Mutational analysis of a minibinder against a VapC family toxin

The starting design is a 93-residue minibinder that lays a β-sheet against a largely helical surface of its target, a type II toxin-antitoxin system VapC family toxin from a candidate division WOR-3 bacterium.

Target sequence: MATEPAPLLYIETSVFGFCFDEEPRNVLRRESALTLLRQMRLGILDGGTSPVTYHEFEGAAEPLRSRLLELLNDVRILPADDEEVERLAQVYLREGIVPSKFADDARHVAYATICGAGVLVSLNLRHLANEWTERKVAAVNQRERYGILHIRTPEEVLSYEG

Starting design: EVEFFRSDDDYELLVKVSPNKNTVLRFSLDGDDDYMIRIFFLRLKGKLYVVVRFSDEDGDYEEVEFELDDDGDFSYVRIYIDEDGDLYVKLER

A model of the two together, with the target as the first chain:
């Protein structure tokens, strides 16, 4: 196949969380997250998440935890080798792509990489969806001989040409 | 095409844009890639938006968004960053 297929999207925890964020300044982010998930449900966009997201939601307080878990019922789990994900996550942590106390952020990046996603979708602008983290991830992925992973917000994904 | 203007601690950029293209700019005040500006267009619920995101290497960011009435009749985004680091954005023809 000479042409590149549409990218597989890996959706991490913050995107689901913003679906319930009612702060007025976050309205475009919330609506974009909801629209992205709807387009995945309709088959317009192809993607999923991972058990890392479920683990993070188990730590949320009720009633939010139940609402988040119900939202995940419509989102598939992308297959990946858990041992390889953890190994790569530890490489990312050693390389400092995210602070060590945010290990689940590193696991999201590793999972997205191992499952073959082209894009990690995130609203975690501080640690994930920024140019500096993306460049650090790209350097590690190249050195470790993994594929290219872009990190984008739902707004940026929806801004792609159809 | 980018035009960069500097006056003491203030910075001004004039960036040529197109409604169907995303723009990413990297610049530094002292020779490193310390800052990022992303300009992208988003059609959502039948409305068109332009989003300008200014961010730094520490993960801090500012974002300004404009809802456009029609297809928008502008070719440039003027970005002003004052001495306090505050971001001001204007659409120009």
């Amino acid at each position: 196949m000479a042409t590149e297929p549409a990218p597989l999207l890996y959706i991490e925890t913050s995107v689901f969380g913003f679906c319930f964020d009612e702060e007025p300044r976050n309205v475009l982010r919330r609506e974009s997250a909801l629209t992205l998930l709807r387009q995945m449900r309709l088959g317009i966009l192809d993607g999923g998440t991972s058990p890392v997201t479920y683990h993070e939601f188990e730590g949320a307080a009720e009633p939010l935890r139940s609402r988040l878990l119900e939202l995940l019922n419509d989102v598939r789990i992308l297959p990946a080798d858990d041992e390889e994900v953890e190994r790569l996550a530890q490489v990312y942590l050693r390389e400092g792509i995210v602070p060590s106390k945010f290990a689940d952020d590193a696991r999201h990046v590793a999972y997205a990489t191992i499952c073959g996603a082209g894009v990690l979708v995130s609203l975690n602008l501080r640690h994930l969806a920024n140019e500096w983290t993306e460049r650090k991830v790209a350097a590690v992925n190249q050195r470790e001989r993994y594929g290219i992973l872009h990190i984008r917000t739902p707004e940026e994904v929806l801004s792609y040409e159809g | 095409e980018v035009e960069f203007f500097r006056s003491d601690d203030d910075y001004e950029l004039l960036v040529k844009v197109s409604p169907n293209k995303n723009t990413v700019l990297r610049f530094s005040l002292d020779g490193d890639d310390d800052y990022m500006i992303r300009i992208f267009f988003l059609r959502l619920k039948g409305k068109l938006y332009v989003v300008v995101r200014f961010s730094d290497e520490d993960g801090d960011y500012e974002e300004v968004e404009f809802e456009l009435d029609d297809d928008g009749d502008f070719s440039y985004v003027r970005i002003y960053i004052d001495e306090d680091g505050d971001l001001y954005v204007k659409l120009e023809r």

The binder's fourth strand runs across the site. Met36 lies against target Trp132, Phe40 against target Glu155 and Glu156, Leu42 against target Leu28, and Leu44 against target Glu31 and Thr35. Binder Arg38 and Arg53 form salt bridges with target glutamates, while binder Asp60 and Glu63 pair with target Arg126 and Arg29.

All structures and binding effects are computed, not measured. Each variant is compared with its parent, the best design up to that point, and mutations always refer to the binder.

Variant 1. Leu42Lys is combined with Ser55Ala. Leu42 rests against target Leu28, Glu155 and Leu158, while Ser55 only grazes target Trp132. Per the model, the pair probably lowers affinity and is dropped. No reliable binding pose emerges. A charged side chain may be poorly tolerated between the target leucines, although the two mutations are not separated.

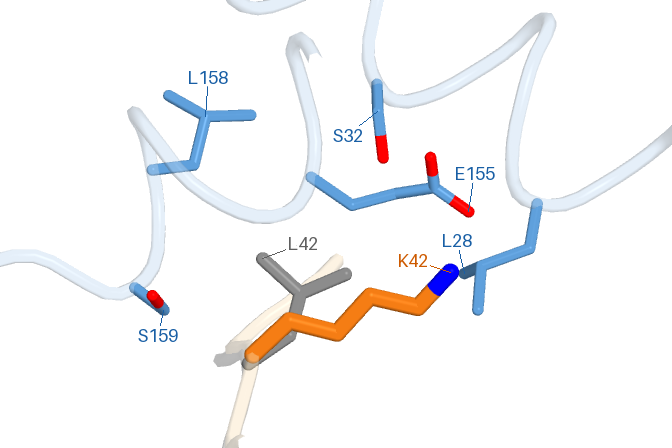
Leu42Lys overlaid on the parent's pose near target Leu28, Glu155 and Leu158, with the old side chain gray, the new one orange and target residues blue. These views use one predicted model apiece and draw its polar contacts as dashes; only those that persist from model to model count as bonds in the text.

Variant 2. Arg53Ser removes an arginine that forms a salt bridge with target Glu156. The mutation may leave the binder about as potent as the parent, which is retained. Ser53 makes no persistent target contact. Binder Leu44 gains contact with target Ser32, and Met36 loses target Trp132. The salt bridge appears dispensable here, perhaps because binder Arg38 also pairs with that glutamate.

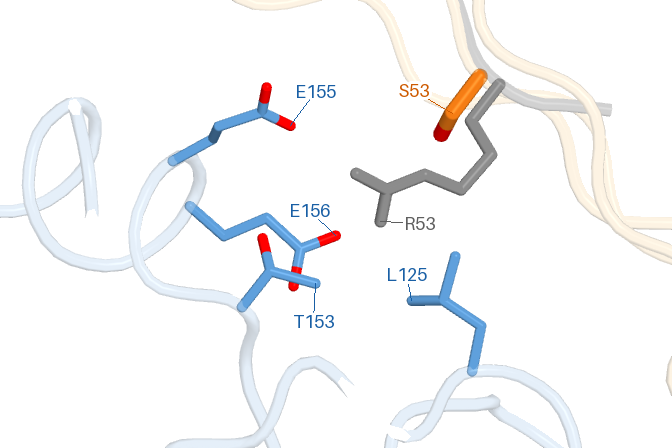
Arg53Ser with target Leu125, Thr153, Glu155 and Glu156.

Variant 3. Phe41Arg and Ser55Asn replace residues that only skim target Ser159 and Trp132, respectively. If tested, this variant is expected to come out far ahead, and it becomes the parent. Arg41 still just brushes target Ser159, and Asn55 lies lightly against target Leu125, Asn130 and Trp132. These faint contacts do not explain so large a gain, and neither mutation can be credited alone.

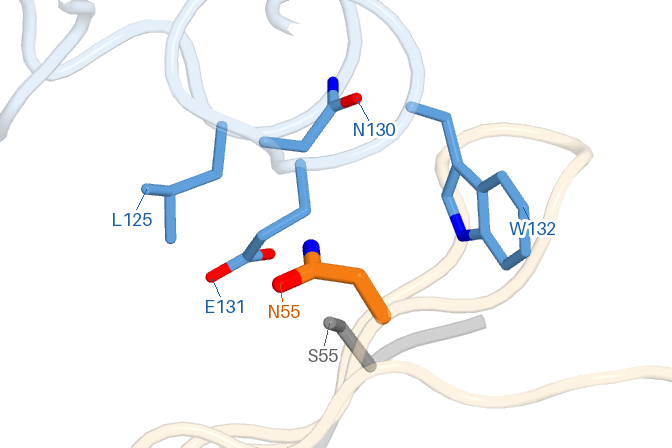
Ser55Asn with target Leu125, Asn130, Glu131 and Trp132.

Variant 4. Leu42Ala and Tyr61Val shorten two side chains. Leu42 contacts target Leu28, Glu155, Leu158 and Ser159, and Tyr61 leans on target Leu125. With both mutations, the binder is predicted to bind far worse, so the parent stays. The model cannot place the variant with confidence. The likely cause is lost nonpolar contact at one or both positions.

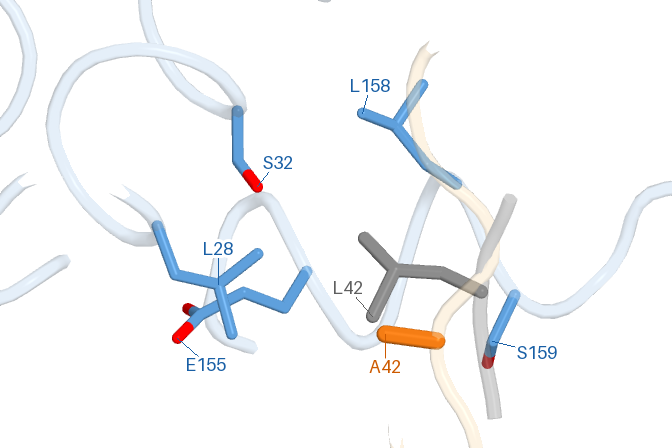
Leu42Ala with target Leu28, Ser32, Glu155, Leu158 and Ser159.

Variant 5. Leu42His and Leu44Ala alter neighboring leucines on the fourth strand. Leu42 lies by target Leu28 and Leu158, and Leu44 covers target Glu31, Ser32 and Thr35. Per the model, the pair probably lowers affinity sharply and is discarded. Again no dependable pose is found. A polar ring and a methyl group seem unable to replace the leucines' hydrophobic surface. Lysine, alanine and histidine at position 42 all accompany loss of the pose, though always with a second mutation.

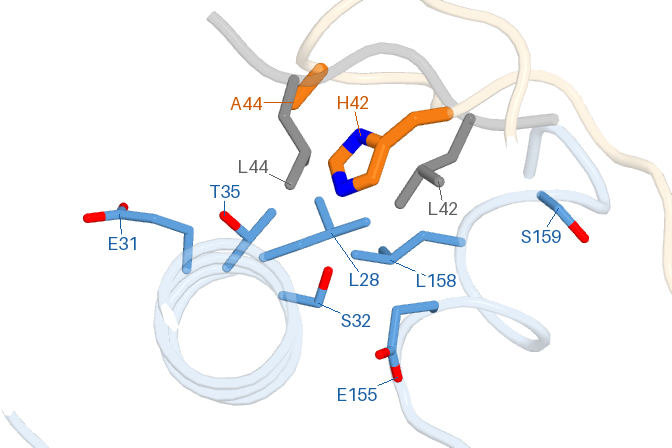
Leu42His and Leu44Ala overlaid on the parent's pose, with target Leu28, Glu31, Ser32, Thr35, Glu155 and Leu158.

Variant 6. Arg41Leu is paired with Glu65Gly. Arg41 is in marginal contact with target Ser159, and Glu65 lies against target Leu28. The model suggests a less potent binder, and the parent is kept. Leu41 remains marginal, and Gly65 hardly reaches target Leu28. Binder Arg53 gains a salt bridge to target Glu131 but leaves target Leu125. Glycine may both uncover target Leu28 and loosen the binder's sixth strand, though losing Arg41 could also contribute.

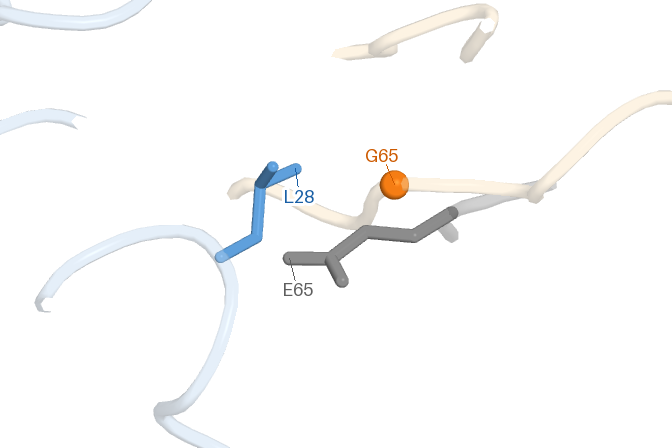
Glu65Gly with target Leu28.

Variant 7. Leu44Glu places a carboxylate where leucine sits against target Glu31, Ser32 and Thr35. If tested, it is expected to fall far behind the parent, and it is not adopted. The complex no longer has a well-defined pose. This single mutation shows that the prediction is sensitive to position 44 itself. Glutamate probably gives up nonpolar contact while also repelling target Glu31.

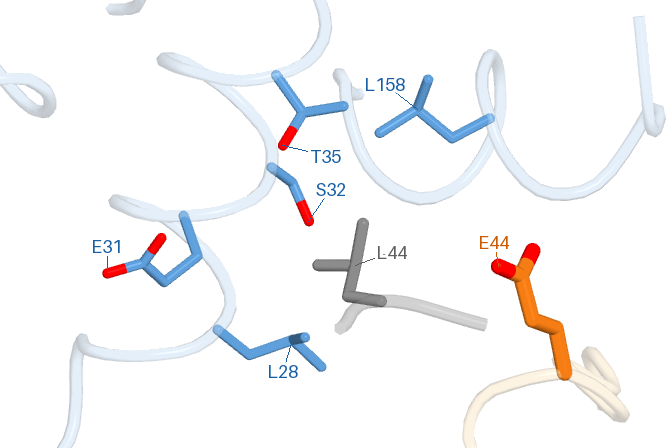
Leu44Glu overlaid on the parent's pose, with target Leu28, Glu31, Ser32, Thr35 and Leu158.

Variant 8. Met36Phe changes the residue lying against target Glu131 and Trp132. With this mutation, the binder is predicted to bind better, and the variant becomes the parent. Phe36 keeps both contacts and extends to target Arg135, while binder Arg26 comes to rest on target Trp132. A flat, rigid ring plausibly suits a surface formed by tryptophan and arginine better than flexible methionine does.

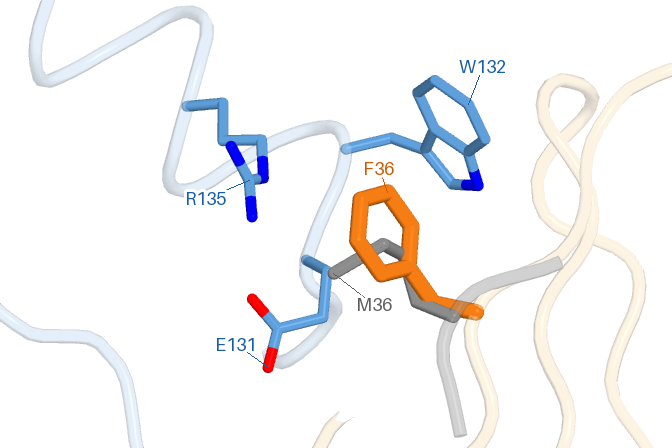
Met36Phe with target Glu131, Trp132 and Arg135.

Variant 9. Tyr35Glu and Arg41Ala change peripheral residues: Tyr35 grazes target Trp132, and Arg41 grazes target Ser159 and Tyr160. Per the model, the pair probably reduces affinity greatly, so the parent stands. Glu35 has no lasting target contact, Ala41 just reaches target Ser159, and binder Arg26 loses target Trp132. These small changes do not account for the drop. Both variants that remove Arg41 fare worse, which hints at a role for it without isolating one.

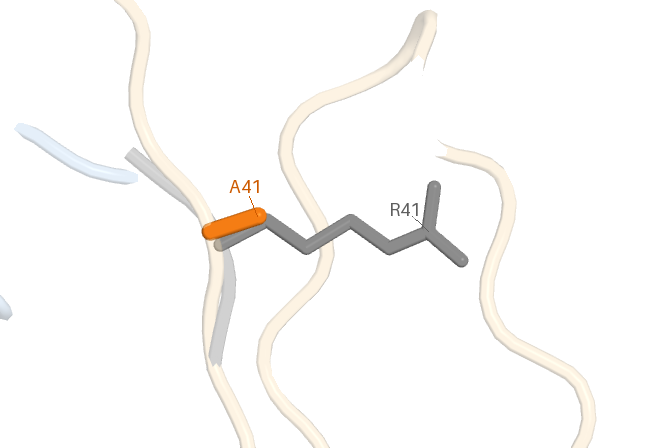
Arg41Ala, with no target residue close enough to be drawn.

Variant 10. Glu57Lys is combined with Tyr61Glu. Glu57, in a loop, lies against target Trp132, and Tyr61 contacts target Leu125 and Arg126. The pair is predicted to render the binder less potent and is not carried forward. Lys57 stays on target Trp132, while Glu61 keeps target Leu125 and forms a salt bridge with target Arg29. However, binder Arg26 loses its contact with target Trp132, and Asp56 its backbone hydrogen bond to that residue. The new ion pair may not repay these losses and that of the aromatic ring.

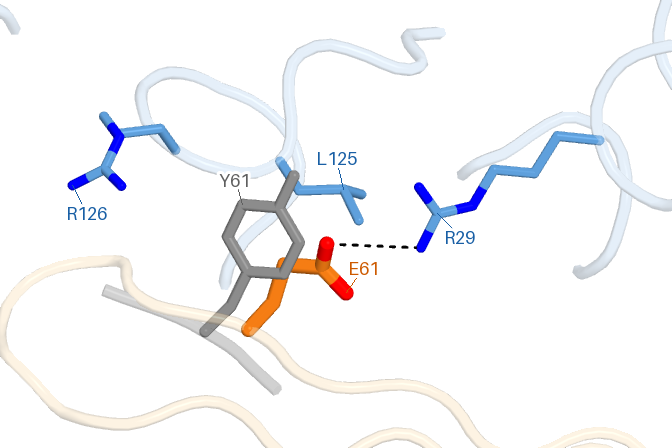
Tyr61Glu with target Arg29, Leu125 and Arg126.

Variant 11. Glu57Pro alters the same loop residue beside target Trp132, this time alone. If tested, it is expected to trail the parent, which is retained. Pro57 still touches the tryptophan, and binder Asp34 gains a salt bridge to target Arg135, but the Asp56 hydrogen bond and Arg26 contact to target Trp132 again disappear. Since this also occurs in the variant carrying lysine, glutamate may help hold the loop in a suitable shape.

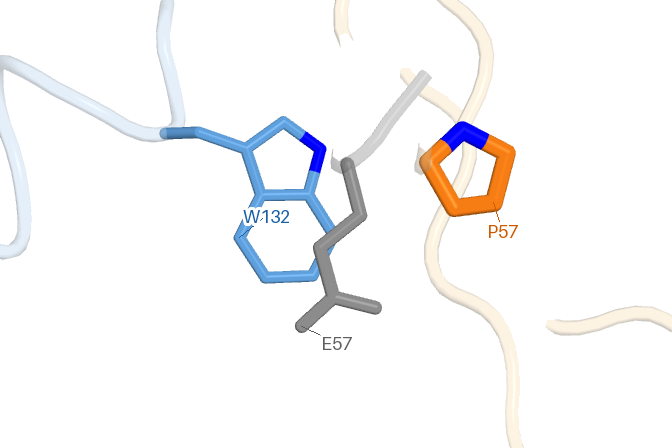
Glu57Pro with target Trp132.

Variant 12. Asn20Gly and Asn22Met change a loop facing the target's C-terminus. Asn20 makes a backbone-to-backbone hydrogen bond with target Gly162, and Asn22 hydrogen-bonds to target Ser159 and Glu161. With both mutations, the binder is predicted to bind better, and this variant becomes the parent. Gly20 only skims the target, whereas Met22 settles against target Glu156 and Tyr160. Binder Arg38 gains contact with target Asn130 and a hydrogen bond to the backbone of target Ile151, and no longer sits close to the like-charged target Arg152. Nonpolar contact and a better-placed Arg38 may outweigh the lost hydrogen bonds, but the credit belongs to the pair.

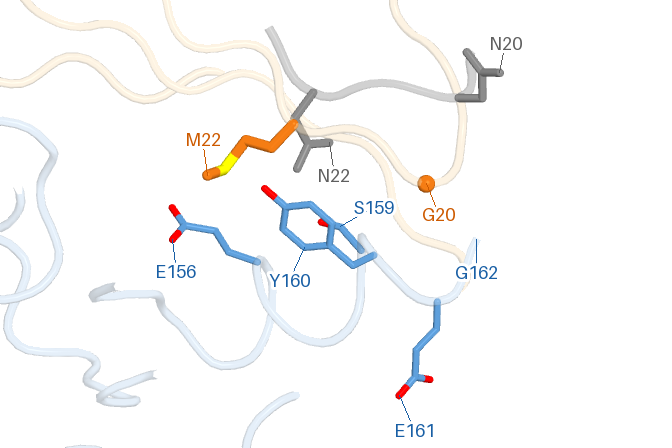
Asn22Met and Asn20Gly with target Glu156, Ser159, Tyr160, Glu161 and Gly162.

Variant 13. Val50Leu accompanies Tyr61Glu. Val50 has no regular target contact, and Tyr61 rests on target Leu125. Per the model, the pair probably lowers affinity substantially and is set aside. Leu50 remains out of contact, and Glu61 again pairs with target Arg29. Binder Arg38 loses target Asn130 and Ile151 and returns near target Arg152. Glutamate again seems a poor substitute for the tyrosine, although the larger Leu50 could also disturb the binder's fold.

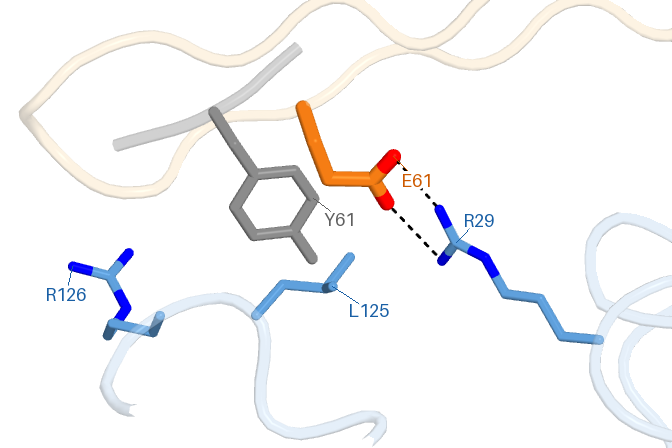
Tyr61Glu with target Arg29, Leu125 and Arg126.

Variant 14. Lys21Tyr is paired with Phe36Tyr. Lys21 brushes target Ser159, and Phe36 covers target Glu131, Trp132 and Arg135. The model suggests a binder about as potent as the parent, which is kept. Tyr21 stays peripheral, while Tyr36 preserves the ring's contacts and adds a hydrogen bond to target Arg135. The aromatic ring appears to be what matters at position 36, with no evident benefit from the hydroxyl.

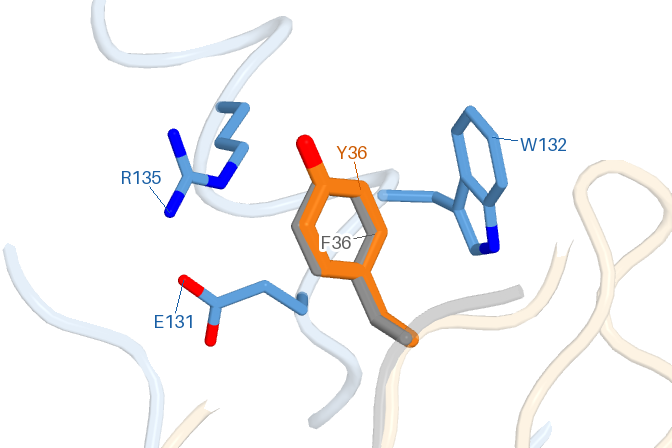
Phe36Tyr with target Glu131, Trp132 and Arg135.

Variant 15. Glu63Asp and Glu65Met modify the sixth strand, where Glu63 forms a salt bridge with target Arg29 and Glu65 lies against target Leu28. If tested, the variant is expected to finish far behind the parent, and it is dropped. Met65 keeps its contact, but Asp63 loses the salt bridge and sits near the acidic target Glu155. Binder Phe36 also loses target Arg135. Aspartate may be too short to reach target Arg29, exchanging attraction for repulsion, though Met65 may share responsibility.

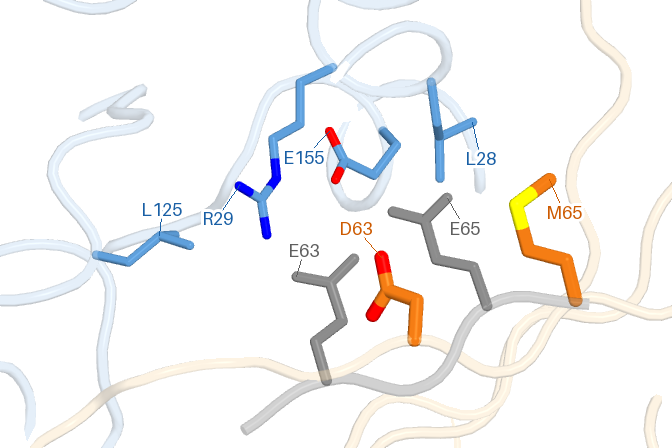
Glu63Asp and Glu65Met with target Leu28, Arg29, Leu125 and Glu155.

Variant 16. Val24His and Phe40Asn replace two hydrophobic residues. Val24 contacts target Glu131, and Phe40 spans target Glu155, Glu156 and Ser159. With both mutations, the binder is predicted to bind much worse, so the parent remains. His24 scarcely meets target Glu131. Asn40 keeps target Glu156 and hydrogen-bonds to target Ser159 but loses target Glu155, and binder Leu42 slips off target Leu28. The polar replacements probably cover less of the target, including the aliphatic stems of its glutamates.

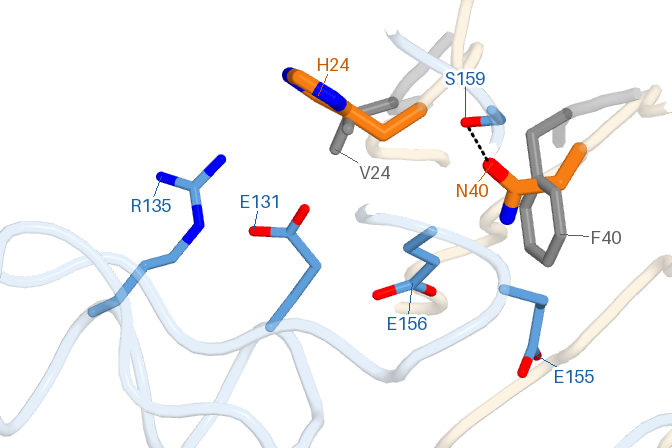
Phe40Asn and Val24His with target Glu131, Arg135, Glu155, Glu156 and Ser159.

Variant 17. Arg53Glu is combined with Tyr61Met. Both original residues touch target Leu125, and Arg53 also forms salt bridges with target Glu155 and Glu156 while lying near target Arg29. Per the model, the pair probably causes a large loss of affinity and is not kept. Glu53 hydrogen-bonds to target Thr153 but presses against the like-charged target Glu156. Met61 contacts target Leu125 and Asn130, and binder Arg38 loses its hydrogen bond to target Ile151. Because serine was tolerated at position 53 in an earlier parent, repulsion is a likelier cause than the missing salt bridges alone. Loss of Tyr61 may add to it.

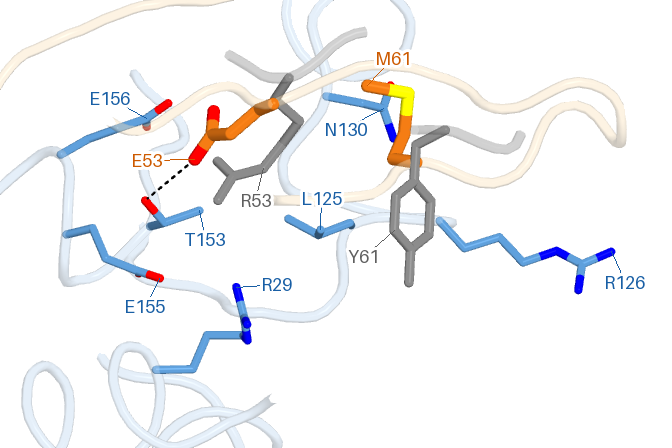
Arg53Glu and Tyr61Met with target Arg29, Leu125, Arg126, Asn130, Thr153, Glu155 and Glu156.

The best design overall is variant 12, which carries Asn20Gly, Asn22Met, Met36Phe, Phe41Arg and Ser55Asn. It is predicted to bind far better than the starting design, and its interface is modelled with confidence.

Final design: EVEFFRSDDDYELLVKVSPGKMTVLRFSLDGDDDYFIRIFRLRLKGKLYVVVRFNDEDGDYEEVEFELDDDGDFSYVRIYIDEDGDLYVKLER

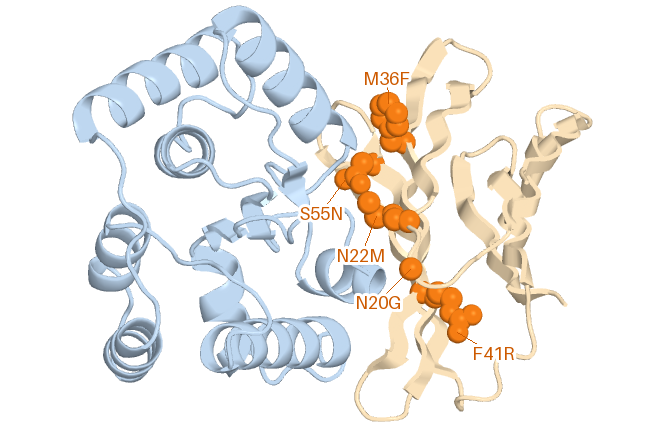
The final complex, with the target pale blue, the binder pale orange and side chains that differ from the start as orange spheres.

Against this target, the predictions favor a hydrophobic track along the binder's fourth strand. It comprises an aromatic ring at position 36 for target Trp132 and Arg135, phenylalanine at 40 over target Glu155 and Glu156, leucine at 42 beside target Leu28, and leucine at 44 against target Glu31, Ser32 and Thr35. Single mutations support the choices at 36 and 44, while the others rest on paired changes.

Around this track, the favored binder presents Arg38 to target Glu131, Glu134 and Glu156, Glu63 to target Arg29, and Tyr61 to target Leu125. It keeps Glu57 in the loop beside target Trp132, and position 53 appears to accept arginine or serine. Gly20 with Met22 is favored as a pair, as is Arg41 with Asn55, although contacts leave the latter gain unexplained.

The predictions disfavor glutamate at 44 and proline at 57. With less certainty, they also disfavor small or polar residues at 40 and 42, an acid at 53, a shorter acid at 63, glycine at 65 and replacement of Tyr61. A new salt bridge or hydrogen bond does not appear to compensate for lost hydrophobic contact at this site.